Scientist: A glutamate sits between two arginines on a helix of our target, the clostridial ferric uptake regulation protein. An 84-residue minibinder lies across that helix.

The target sequence is MKKAQYKTRQLFEIEDFLKNNENKHVTVNDIILFFKEQGKNIGKATIYRHLERMVSDGIVHKYMLETGDSACFEYVESEDTHQVCFHCKCEKCGKLIHLKCSELSLIGEHLRDEHGFDIDHARTVFYGTCNECRE

The starting binder is SNDEEIMENIFDEAMEAYYKLLGEHPTQKEREALVEKMKEKALKKLRKIGRIKEFIEYLEEALDELAEDSRQFIEALIEALKNN

What are the comparisons based on?

Colleague: Every structure and binding outcome here is computed, not measured. Each candidate is compared with the parent sequence, the best binder so far.

Scientist: True or false: Tyr19→Ser, in the binder's first helix, weakens binding.

Colleague: True, predicted binding weakens. Tyr19 lies against the target's Tyr48, Lys62, Ala71 and Phe73 and hydrogen-bonds to that glutamate, Glu52. Serine gives no reliable pose, probably because it is too short to reach them.

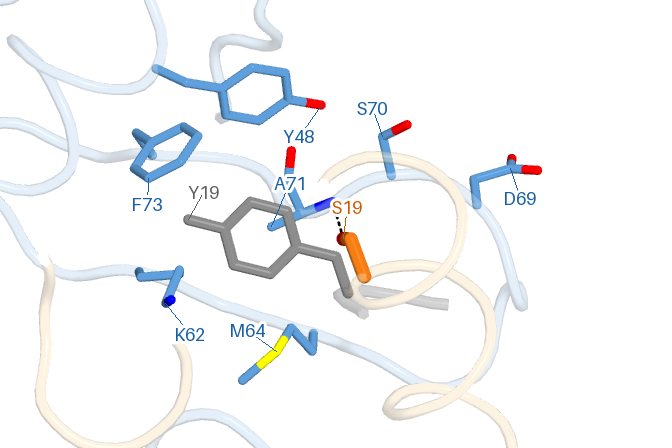
Tyr19→Ser near target Tyr48, Lys62 and Phe73, with the old side chain gray, the new one orange and target residues blue. Here and below, any dashes link polar atoms that lie close in one sampled model; the discussion ignores those that don't recur across predictions.

Scientist: Does Tyr19→Leu bring stronger binding than the parent sequence?

Colleague: No, modelled binding weakens, and the binder's placement is uncertain. Leucine is hydrophobic, but lacks the ring and hydroxyl this spot appears to use.

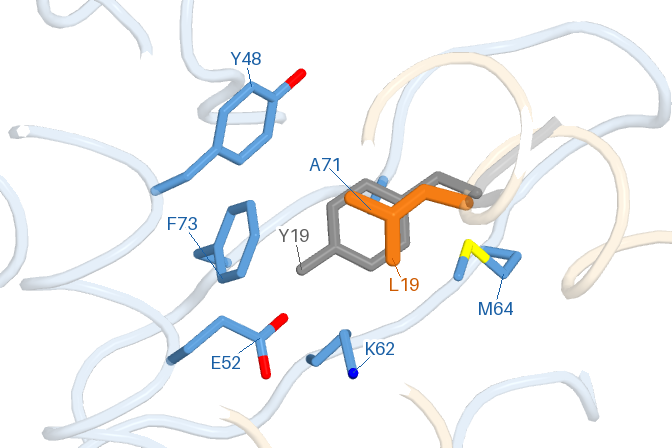
Tyr19→Leu, overlaid on the parent's pose, near target Tyr48, Glu52 and Phe73.

Scientist: Does the Glu16→Ile candidate hold the target more tightly?

Colleague: Seemingly not; its predicted grip loosens. Glu16, also in helix 1, touches target Tyr48 and forms a salt bridge with Lys44. Isoleucine cannot pair with that charge, which may be why no clear pose emerges.

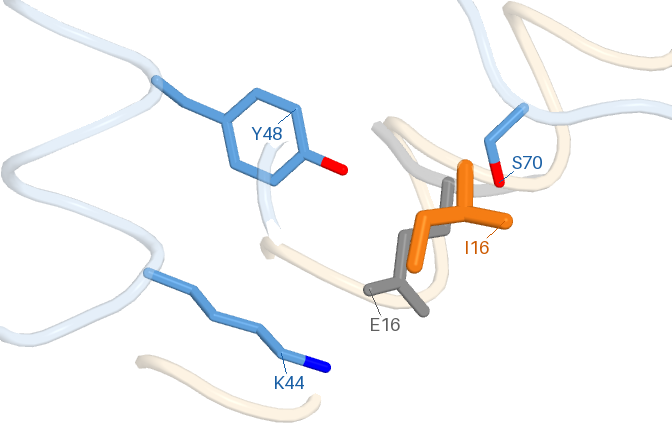
Glu16→Ile beside target Lys44 and Tyr48.

Scientist: True or false: Tyr19→Lys makes a weaker binder.

Colleague: True in the prediction, with no dependable pose. Lysine has length, but no flat ring, and would bring positive charge near target Lys62. All three replacements suggest a need for tyrosine's combination of packing and hydrogen bonding.

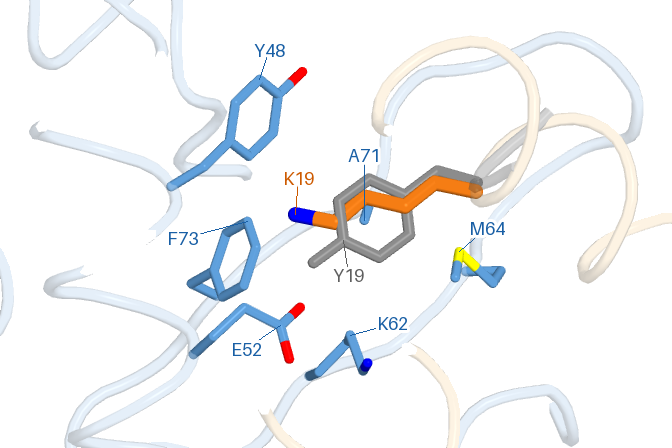
Tyr19→Lys, overlaid on the parent's pose, near target Tyr48, Glu52 and Lys62.

Scientist: Does Ala67→Asp strengthen binding?

Colleague: No, computed binding weakens. This binder loop residue touches target Val55 and hydrogen-bonds to Glu52 through its backbone. The candidate cannot be placed reliably, but repulsion between aspartate and Glu52 is plausible.

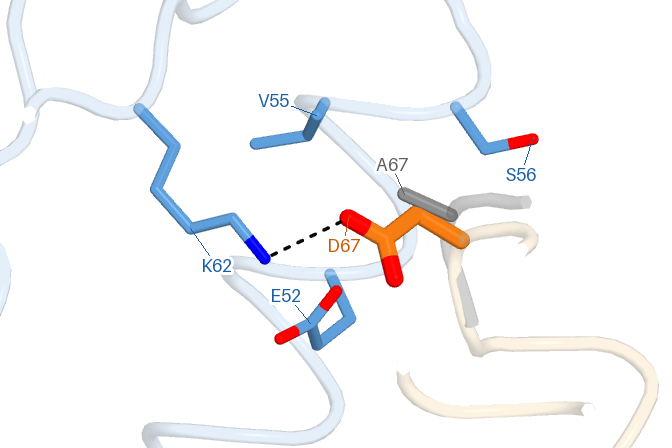
Ala67→Asp beside target Glu52 and Val55.

Scientist: Does Ala62→Ile, in helix 3, give a tighter hold?

Colleague: Seemingly yes, far tighter by prediction. Alanine only grazes target Arg49, whereas isoleucine packs against it, probably using the hydrocarbon stretch of the arginine. Binder His25 also gains a hydrogen bond to target Arg123's backbone, while Tyr19 loses contact with target Lys62. This becomes the parent sequence.

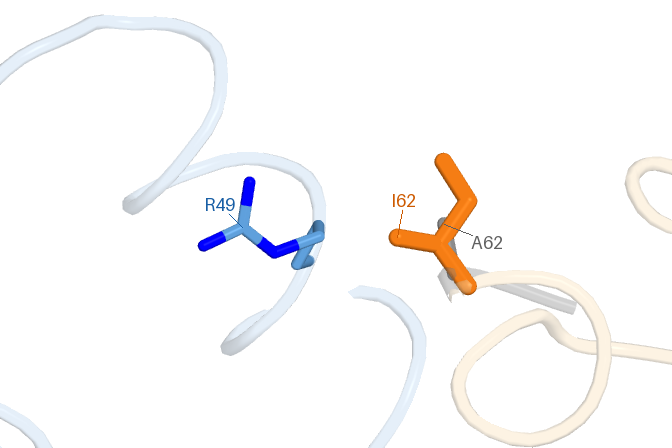
Ala62→Ile beside target Arg49.

Scientist: True or false: Phe11→Leu, Tyr19→Ile, Lys20→Ala and Leu66→Met together weaken binding.

Colleague: True, predicted binding is far weaker, with no settled pose. In the parent, Phe11 meets target Ala45 and Arg49, Lys20 meets Gly68, and Leu66 meets Glu52. Losing Tyr19 is a likely contributor, but these edits aren't separated.

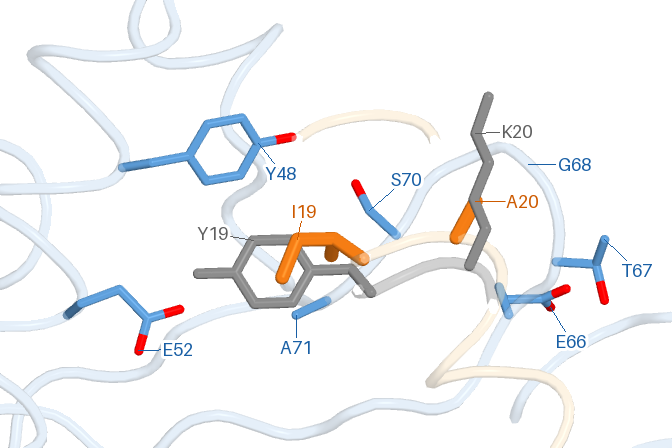
Tyr19→Ile and Lys20→Ala near target Tyr48, Glu52 and Gly68.

Scientist: Does Ser70→Lys, in helix 4, bring stronger binding?

Colleague: No, modelled binding falls sharply, and the pose is unresolved. The serine hydrogen-bonds to both Glu52 and Lys62 of the target. Lysine probably crowds that space and repels Lys62.

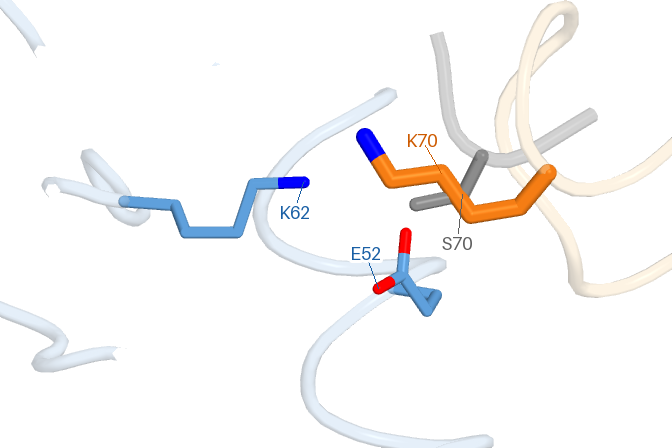
Ser70→Lys beside target Glu52 and Lys62.

Scientist: Does the Leu22→Glu candidate hold on more tightly?

Colleague: Seemingly yes; its predicted grip improves. Near the end of helix 1, glutamate keeps leucine's contact with target Met64 and adds a salt bridge to Arg123, the likely benefit. Binder Tyr19 picks up target Lys62 and Ser70, while Met15 leaves target Tyr48. The edit joins the parent sequence.

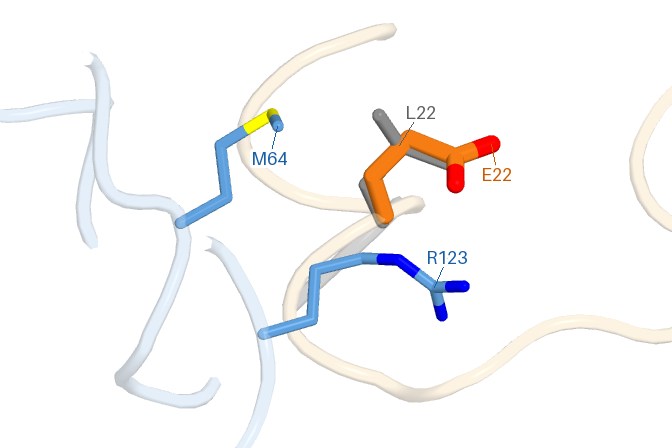
Leu22→Glu beside target Met64 and Arg123.

Scientist: True or false: combining Asp12→Val, Tyr18→Phe, Gly23→Ala and Glu65→Gly weakens binding.

Colleague: False, it is predicted to bind more strongly, and all four carry forward. In helix 1, Val12 loses aspartate's hydrogen bond to target Ala45's backbone, but extends its packing from Lys44 and Ala45 to Tyr48. Ala23 settles against target Met64, which Tyr18 only brushes in the parent; Phe18 makes no lasting contact.

In helix 3, Gly65 gives up salt bridges to target Lys7, Arg49 and Arg53, keeping the backbone hydrogen bond to Arg53. Binder Glu8 and Tyr58 now engage Arg49 instead. No single edit can take the credit.

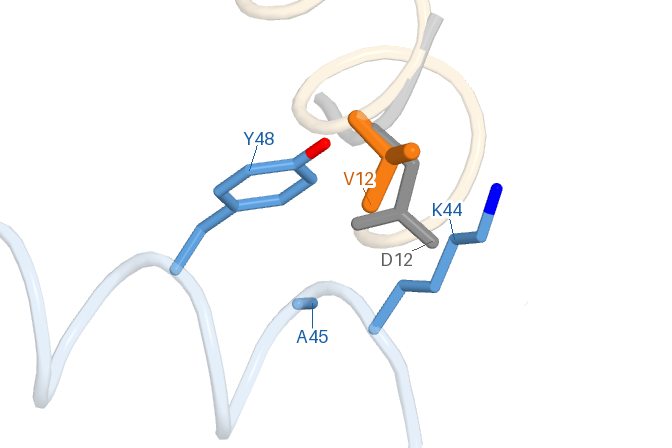
Asp12→Val beside target Lys44, Ala45 and Tyr48.

Scientist: Does reverting one of them, Ala23→Gly, strengthen binding?

Colleague: No; computed binding about matches the parent sequence. Glycine merely skims target Met64 and Thr67, so alanine's packing on Met64 seems to add little. Ala23 stays.

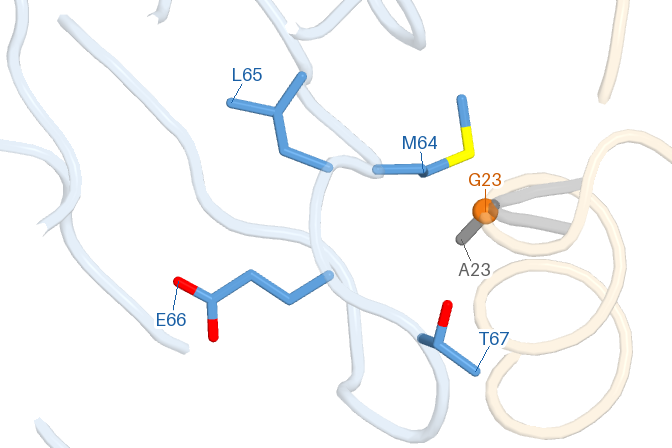
Ala23→Gly near target Met64 and Thr67.

Scientist: Does Glu22→Pro tighten the hold?

Colleague: Seemingly not; the modelled grip loosens. Proline touches target Glu66 instead of Met64 and loses both the salt bridge and the backbone hydrogen bond to Arg123. Other helix 1 contacts rearrange too. The missing charge and proline's tendency to distort helices could both matter.

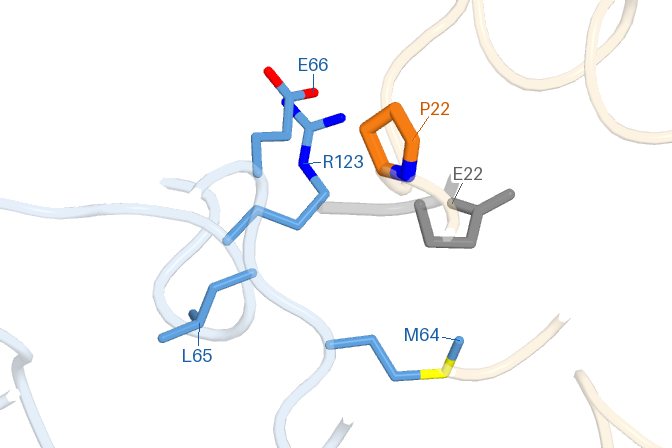
Glu22→Pro near target Met64, Glu66 and Arg123.

Scientist: True or false: Glu16→Asp, Glu22→Tyr, Gly65→Glu and Ala67→Asp together make a weaker binder.

Colleague: True, expected binding drops. Asp16 preserves the contacts with target Lys44 and Tyr48. Glu65 pairs with target Arg49 as binder Glu8 lets go of it. Tyr22 loses target Met64 and the Arg123 salt bridge. Asp67 pairs with target Lys62 but sits near the negative Glu52. The edits at 22 and 67 are plausible causes, though neither is isolated here.

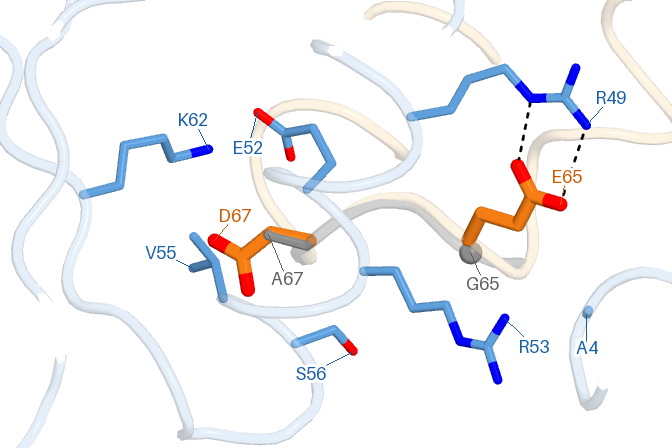
Ala67→Asp and Gly65→Glu near target Arg49, Glu52, Arg53 and Lys62.

Scientist: Do Phe11→Ile, Glu16→Phe, Glu24→Gln and Ala67→Gln bring stronger binding?

Colleague: No, predicted binding weakens greatly, leaving no trustworthy pose. Phe16 cannot form the salt bridge to target Lys44. The other edits may disturb Phe11's packing on target Ala45 and Arg49, Glu24's on Thr67 and Ala67's on Val55. Their shares are unknown.

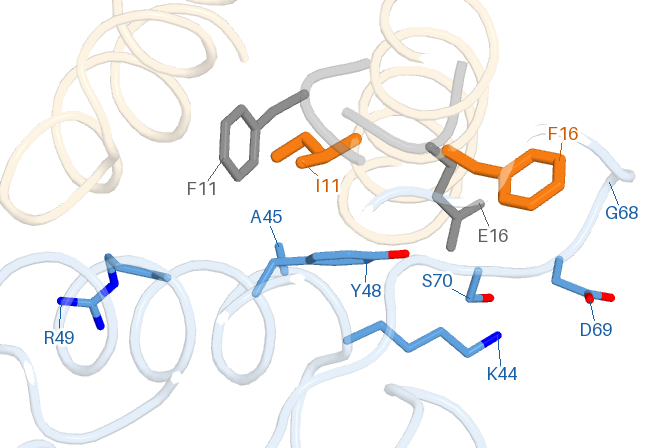
Glu16→Phe and Phe11→Ile near target Lys44, Ala45, Tyr48 and Arg49.

Scientist: Does the Ser70→Tyr candidate grip more tightly?

Colleague: Seemingly not; its computed hold loosens. Tyrosine rests against target Glu52 but loses serine's hydrogen bonds to Glu52 and Lys62, and added packing by binder Met15 and Tyr19 doesn't compensate. Like lysine, it is probably too large here.

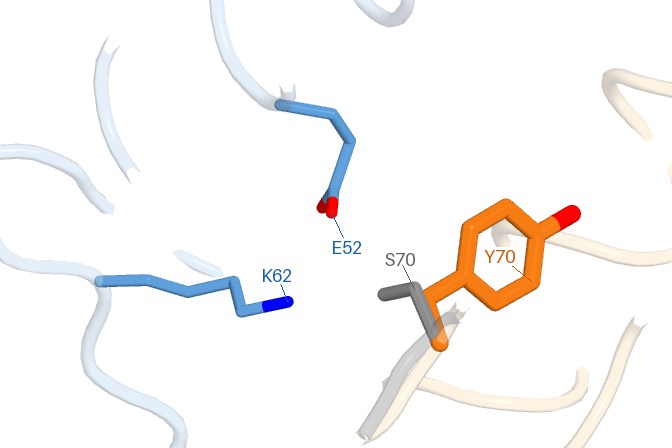
Ser70→Tyr beside target Glu52 and Lys62.

Scientist: True or false: Tyr58→Phe, in helix 3, weakens binding.

Colleague: False; predicted binding barely shifts. Removing the hydroxyl leaves only a glancing contact with target Arg49, so that hydrogen bond appears dispensable. The parent sequence keeps Tyr58.

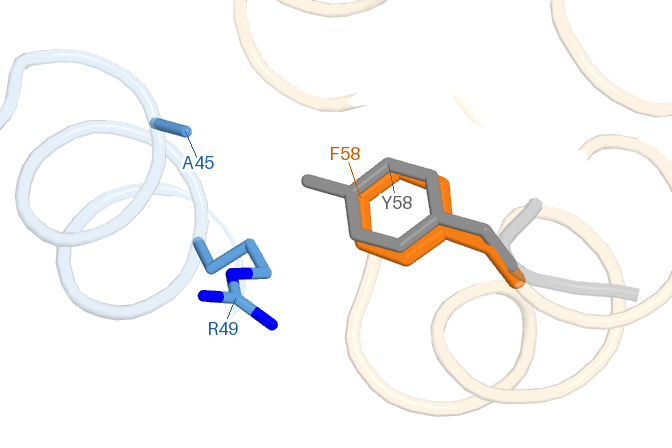
Tyr58→Phe near target Ala45 and Arg49.

Scientist: Which candidate ranks highest overall?

Colleague: The one carrying Asp12→Val, Tyr18→Phe, Leu22→Glu, Gly23→Ala, Ala62→Ile and Glu65→Gly. It is predicted to bind far better than the start, with a confidently modelled interface.

Its sequence is SNDEEIMENIFVEAMEAFYKLEAEHPTQKEREALVEKMKEKALKKLRKIGRIKEFIEYLEEILDGLAEDSRQFIEALIEALKNN

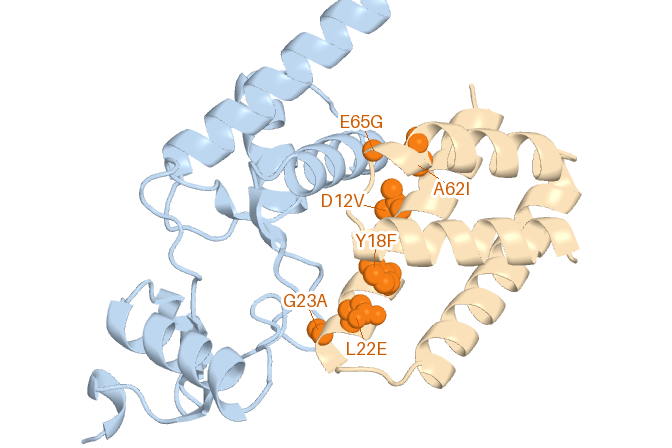
The whole final complex, with the target pale blue, the binder pale orange and side chains that differ from the start as orange spheres.

Scientist: So what does this target want from a binder?

Colleague: The predictions favor surrounding target Glu52 with hydrogen bonds from uncharged partners: tyrosine at binder position 19, a small serine at 70 and the backbone of alanine at 67. They favor hydrophobic bulk at 62 against target Arg49, and acidic side chains at 16 and 22, facing target Lys44 and Arg123. Phe11, Val12 and Gly65 belong to the preferred interface, though their individual worth is unresolved, while Ala23's methyl and Tyr58's hydroxyl seem optional.

They disfavor trading Tyr19 for a small, aliphatic or basic residue, and putting a hydrophobic side chain at 16, proline at 22, aspartate at 67 or a large side chain at 70.